Mutating a minibinder against an exonuclease domain-containing protein

The target is an exonuclease domain-containing protein from Enterobacteriaceae: MRLQFPWPGPTQRWRKLHQQQQRWQQTGGLPPALQRLVNTPLPGADTLLHDYPWLAFDFETSGMNAEQAHILSIGFVPVLARQIALDQAQHHYVSSSVTIAAQTAVLTHITPEMLKNAAGIDAVMEQLFTHLAGHVAVVHGKMVEARFINHYLMTRYGLDTLPIIWLDTLEMGRRHQRLQQDGREDYRLASLRSRCGLPSYTAHNALSDAVATAELALAQLACRFCSIPPTIGAILG

The starting binder is: SIEEIKRLIDIMIGISKAPKKPEKEILKRYSEKSYELLAKQLGISVEEFKKLMKEDPGKLEELVDKLKE

All structures and binding effects described here are computed predictions, not experimental measurements.

The first trial combines M12F and Y30R. The binder's Met12 rests on the target's Leu86, while its Tyr30 lies against target Ile84 and Leu86 and hydrogen-bonds to Glu215. The variant's predicted affinity seems far lower than the starting binder's. No reliable bound structure emerges. Losing the tyrosine's ring and hydroxyl could be responsible, as could crowding by phenylalanine.

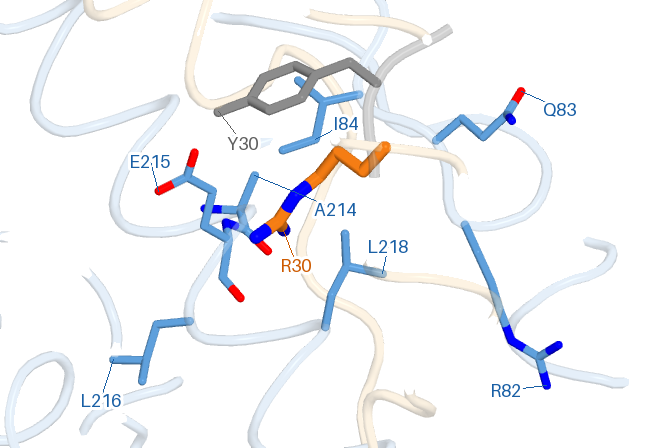
Y30R overlaid on the earlier pose near target Ile84 and Glu215, with the old side chain gray, the new one orange and target residues blue. Throughout, dashed lines are the polar contacts of just the one model drawn; the discussion ignores those that don't recur across predictions.

Next come P22L and S34T. The binder's Pro22 has no lasting contact, while Ser34, in helix 3, hydrogen-bonds to the target backbone at Ile84 and Leu86. The result is a large predicted loss of affinity, with no convincing placement. Threonine's extra methyl may not fit so close to the backbone, or replacing proline may alter helix 2.

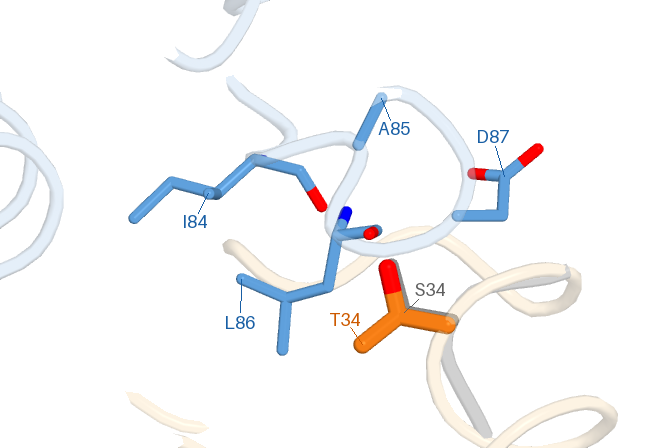
S34T overlaid on the earlier pose, beside target Ile84 through Asp87.

E4D and G14S both fall in helix 1, where Glu4 leans on the target's His91 and Leu207, and Gly14 grazes its Pro199 and Ser200. Computed affinity turns out higher, making this the best design so far. Asp4 keeps the Leu207 contact, Ser14 settles on Pro199, and the binder's Leu8 reaches target Ala89. Serine may fill a small gap and steady the helix, though either mutation could carry the gain.

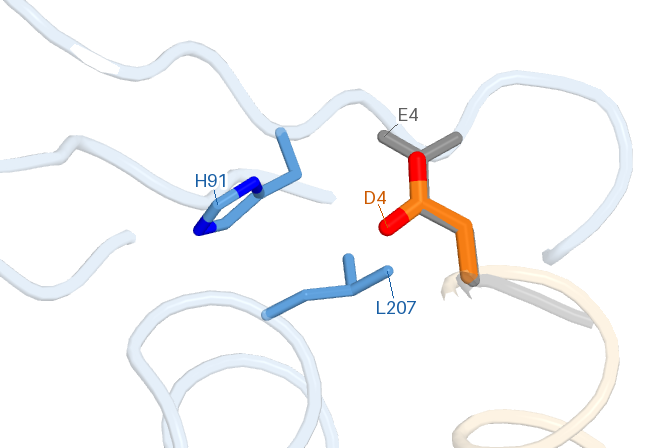
E4D with target His91 and Leu207.

On that design, E3M changes a residue with no steady contact, and R29F replaces a helix 2 arginine that touches target Ile84 and pairs with its backbone. All told, the variant is predicted to bind more weakly. Phe29 keeps the backbone bond and meets target Glu215, Leu218 and Ala219, but the binder's Lys28 and Ser31 lose hydrogen bonds to target Gln83 and Asp87. Accommodating the ring may cost more than it returns.

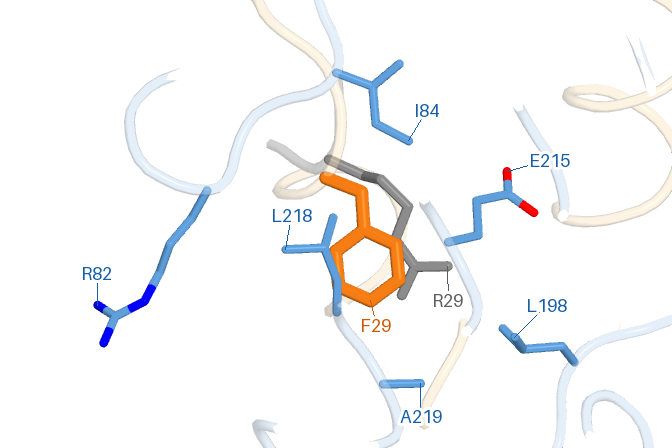
R29F among target Ile84, Glu215, Leu218 and Ala219.

D4Y and I15M alter Asp4, which touches target Leu207, and Ile15, which sits against target Pro199 and Glu215. The predicted binding outlook is strongly negative. Tyr4 hydrogen-bonds to the backbone of target Ala89, which the binder's Leu8 no longer touches, and Met15 keeps isoleucine's partners. These modest shifts do not explain so large a drop.

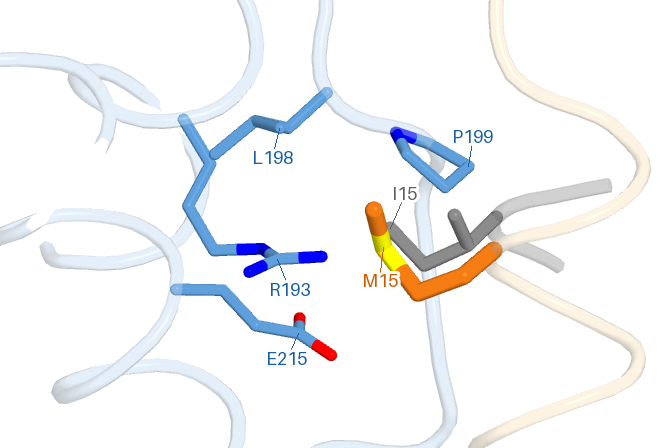
I15M near target Pro199 and Glu215.

S31R changes a loop serine that pairs backbones with target Ile84 and hydrogen-bonds to target Asp87. Modelled affinity appears much lower than that of the best design so far, and the binder finds no dependable position. Arginine might seem a natural partner for Asp87, but it is probably too bulky where the chains run so close.

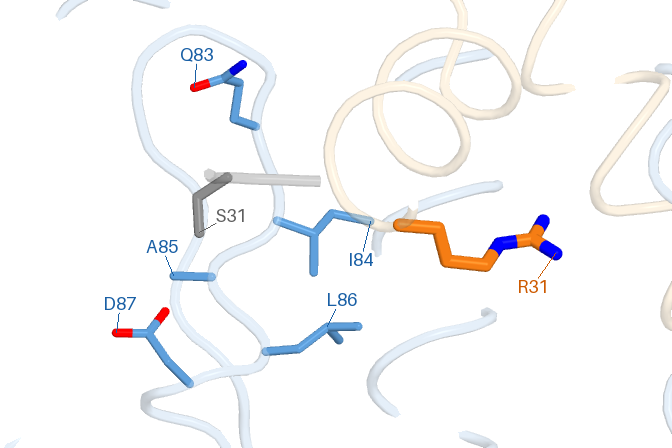
S31R overlaid on the earlier pose, beside target Gln83 through Asp87.

D4H and R29D revisit Asp4, on target Leu207, and Arg29, on target Ile84. The pair brings a steep predicted loss of affinity. With no trustworthy complex the cause is uncertain, but Asp29 could be repelled by the target's nearby Glu215.

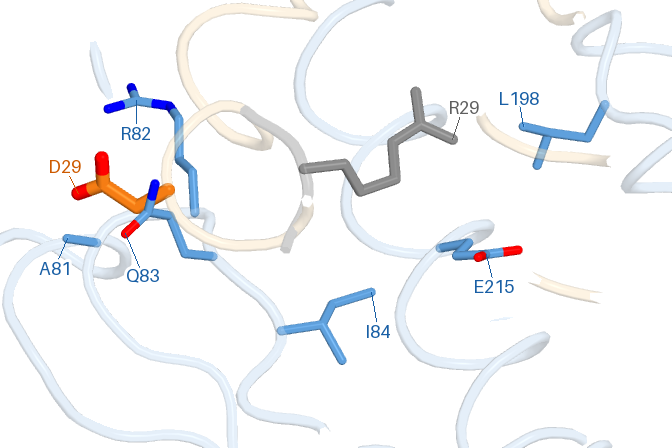
R29D overlaid on the earlier pose near target Arg82, Ile84 and Glu215.

R7I and R29Q replace two arginines. Arg7, in helix 1, touches target Ala203 and Asn205 and hydrogen-bonds to the former's backbone, while Arg29 lies on target Ile84. Predicted affinity comes out higher, and both mutations are kept. Ile7 rests against target Ala203 and Ser208, Gln29 preserves the backbone pairing, and the binder's Asp4 gains a hydrogen bond to target His91. A compact hydrophobic group may suit position 7 and a neutral polar one position 29, but their effects cannot be separated.

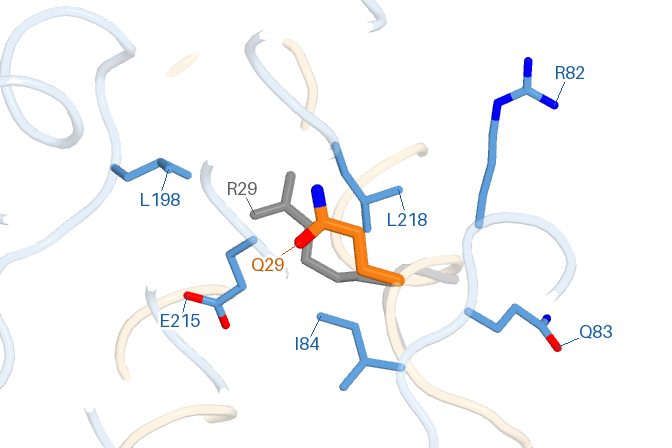
R29Q with target Arg82, Ile84 and Leu218.

K28E reverses the charge of a helix 2 lysine that only brushes target Arg82 and Gln83. Overall, the variant is expected to bind far more weakly, and it has no well-defined bound arrangement. Such faint contacts do not account for the result, although longer-range charge effects might.

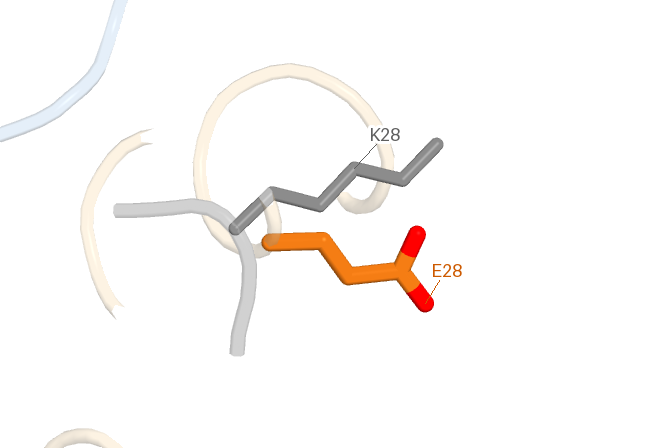
K28E overlaid on the earlier pose, with no target residue close enough to draw.

I11M and S31D follow. The binder's Ile11 nestles among target Tyr201, Ser208 and Val211, and its Ser31 bonds to target Ile84 and Asp87. The computed outlook for binding is negative. Met11 keeps those neighbours and adds target Ala212, while Asp31 retains the backbone pairing but sits close to Asp87. Repulsion between the two carboxylates is a plausible cause.

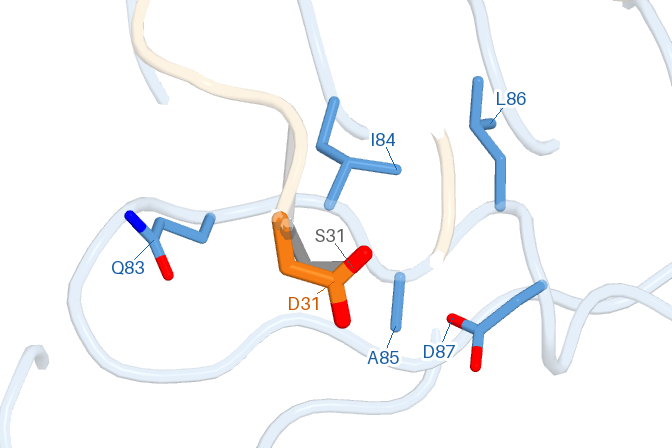
S31D beside target Gln83, Ile84, Ala85 and Asp87.

E23A trims a helix 2 glutamate that has no persistent contact with the target. Predicted affinity appears higher than that of the best design so far, and the mutation is carried forward. Ala23 merely skims target Gly197, Leu198 and Pro199, but the binder's Ala18, Pro22 and Ile26 gain contacts with target Pro199, Cys196 and Glu215, respectively. A small, uncharged, helix-friendly residue probably lets this whole stretch settle closer.

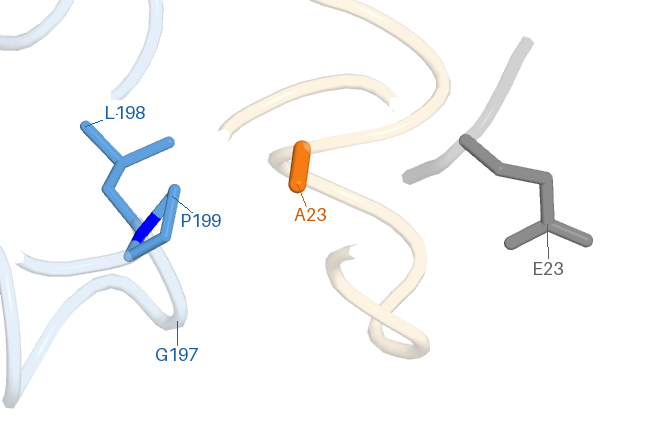
E23A near target Gly197, Leu198 and Pro199, with the old binder overlaid on the new pose.

K28P and Y30H change Lys28, which grazes target Gln83, and Tyr30, which touches target Ile84, Leu86 and Val211 and hydrogen-bonds to Glu215. This leads to a large loss in modelled affinity. His30 retains only Leu86. Pro28 meets target Leu198 and Glu215, but the binder's Ala18, Lys20 and Pro22 lose their contacts. Histidine likely underfills the tyrosine's site, and proline may distort helix 2.

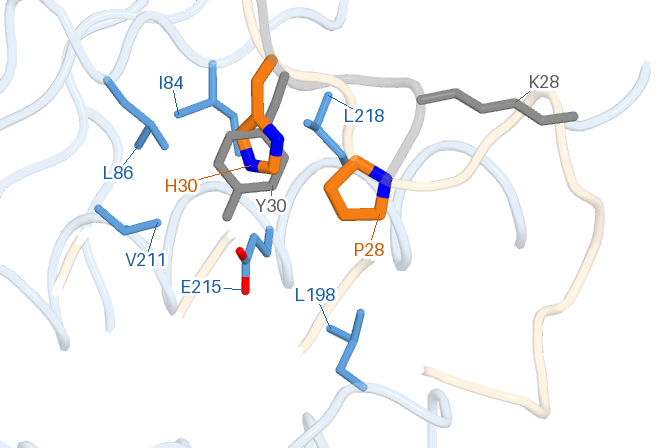
Y30H and K28P with target Ile84, Leu86, Leu198, Val211 and Glu215.

I15R and K20R replace Ile15, on target Pro199, and the loop residue Lys20, on target Gly197. Computed affinity turns out far lower. Arg15 forms a salt bridge with target Glu215 but also approaches target Arg193, and Arg20 hardly reaches Gly197. Repulsion and the cost of burying a charge may outweigh the salt bridge.

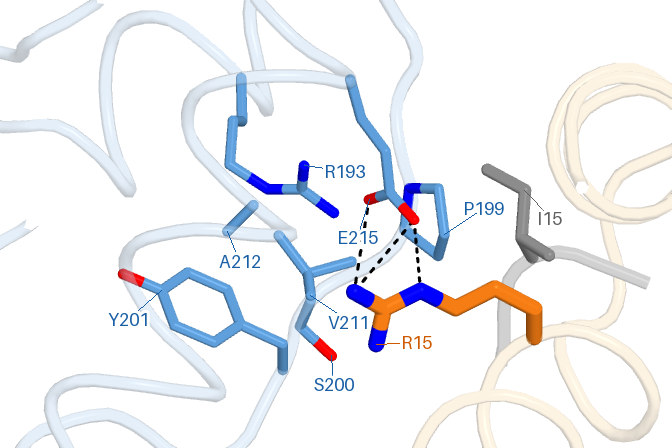
I15R among target Arg193, Pro199 and Glu215.

D4K and L37I involve Asp4, which touches target Leu207 and hydrogen-bonds to His91, and Leu37, which leans from helix 3 onto target Asp87. On balance, the variant is predicted to bind about as well as the best design so far, and it is not adopted. Lys4 keeps Leu207 and bonds to the backbone of target Ala89 instead, while Ile37 still meets Asp87. One hydrogen bond may simply stand in for another.

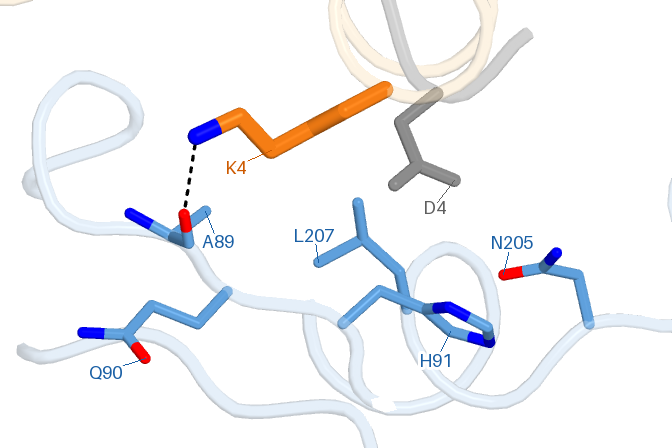
D4K with target Ala89, His91 and Leu207.

S31D is now paired with K33R. The binder's Ser31 bonds to the backbone of target Ile84, and its Lys33 lies against target Asp87. The predicted binding outlook is unfavourable. Arg33 makes a salt bridge to Asp87, but Asp31 again puts a negative charge beside that residue, a penalty the bridge apparently fails to offset.

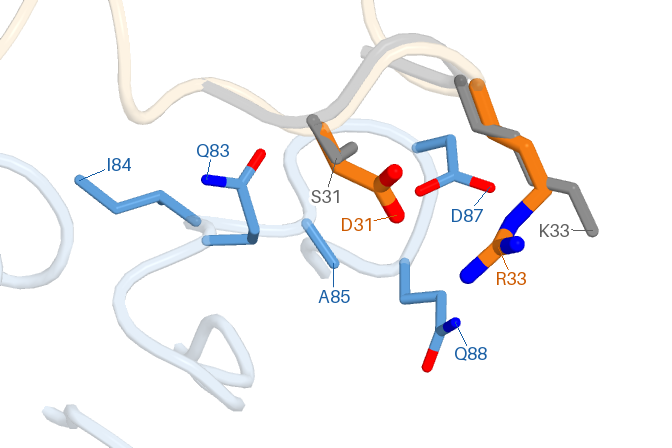
S31D and K33R near target Ile84, Ala85 and Asp87.

A23V and I26W enlarge two helix 2 residues. Ala23 skims the target's Gly197 to Pro199, and Ile26 fits against its Glu215, Leu218 and Ala219. Modelled affinity looks much lower. Val23 has no steady contact, Trp26 touches only target Leu198, and the binder's Pro22 leaves target Cys196. The added bulk probably pushes the helix out of place.

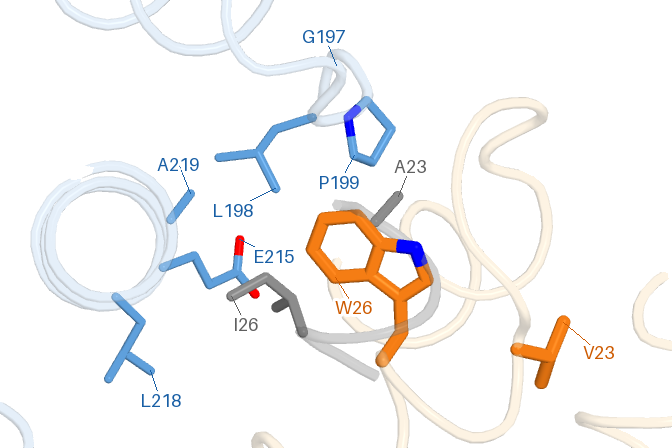
I26W and A23V with target Leu198, Glu215, Leu218 and Ala219.

L8R replaces a helix 1 leucine lying against target Leu86 and Leu207. A large predicted loss of affinity follows. Arg8 keeps Leu86 and hydrogen-bonds to the backbone of target Ala89, but it gives up Leu207, and the binder's Asp4 loses target His91. A charged group seems poorly suited to this hydrophobic patch.

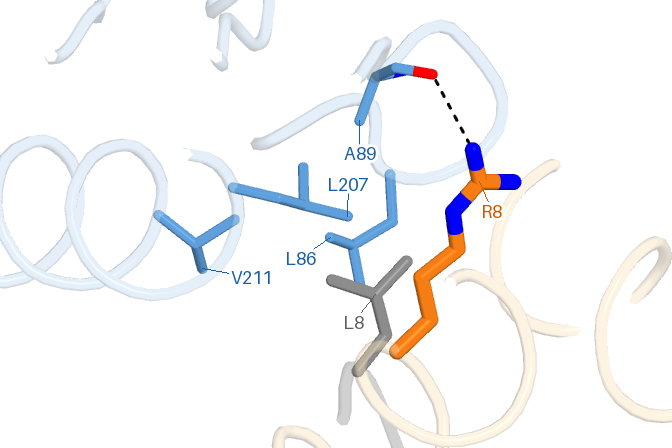
L8R among target Leu86, Ala89, Leu207 and Val211.

The best design overall carries E4D, R7I, G14S, E23A and R29Q. It has a confidently modelled interface and is predicted to bind far better than the starting binder.

Its sequence is: SIEDIKILIDIMISISKAPKKPAKEILKQYSEKSYELLAKQLGISVEEFKKLMKEDPGKLEELVDKLKE

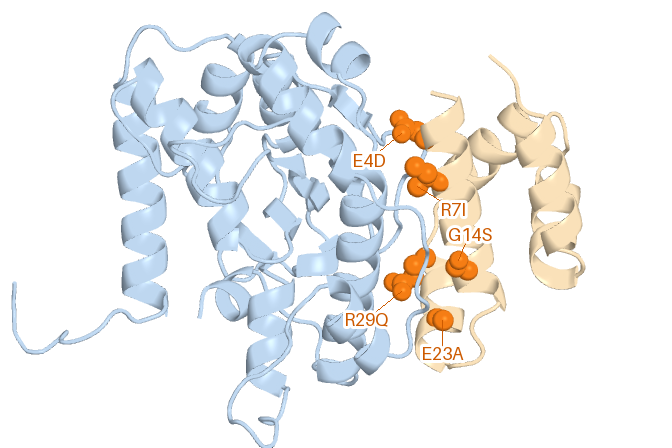
The final complex, with the target pale blue, the binder pale orange and the side chains that differ from the start as orange spheres.

The predictions favor a binder with a hydrophobic face on helix 1: Ile7 on target Ala203 and Ser208, Leu8 on target Leu86 and Leu207, Ile11 on target Tyr201 and Val211, Met12 on target Leu86, and Ile15, beside a small Ser14, on target Pro199. In helix 2 they favor a small residue at 23 and an aliphatic one of moderate size at 26, facing target Glu215, Leu218 and Ala219. The binder's Gln29, Ser31 and Ser34 hydrogen-bond to the target backbone around Ile84, where neutral polar residues fare best, and its Tyr30 supplies both a ring for the hydrophobic patch and a hydroxyl for target Glu215. Binder position 4 appears to accept either aspartate or lysine.

The clearest things to avoid in the binder are arginine at 8 or 31 and glutamate at 28, each predicted to weaken binding sharply on its own. Paired mutations also argue, less directly, against acids at 29 or 31, extra bulk at 23, 26 or 34, and replacing Ile15 or Tyr30. A new salt bridge or hydrogen bond does not by itself improve predicted binding here, particularly when it disturbs close packing or comes with like charges side by side.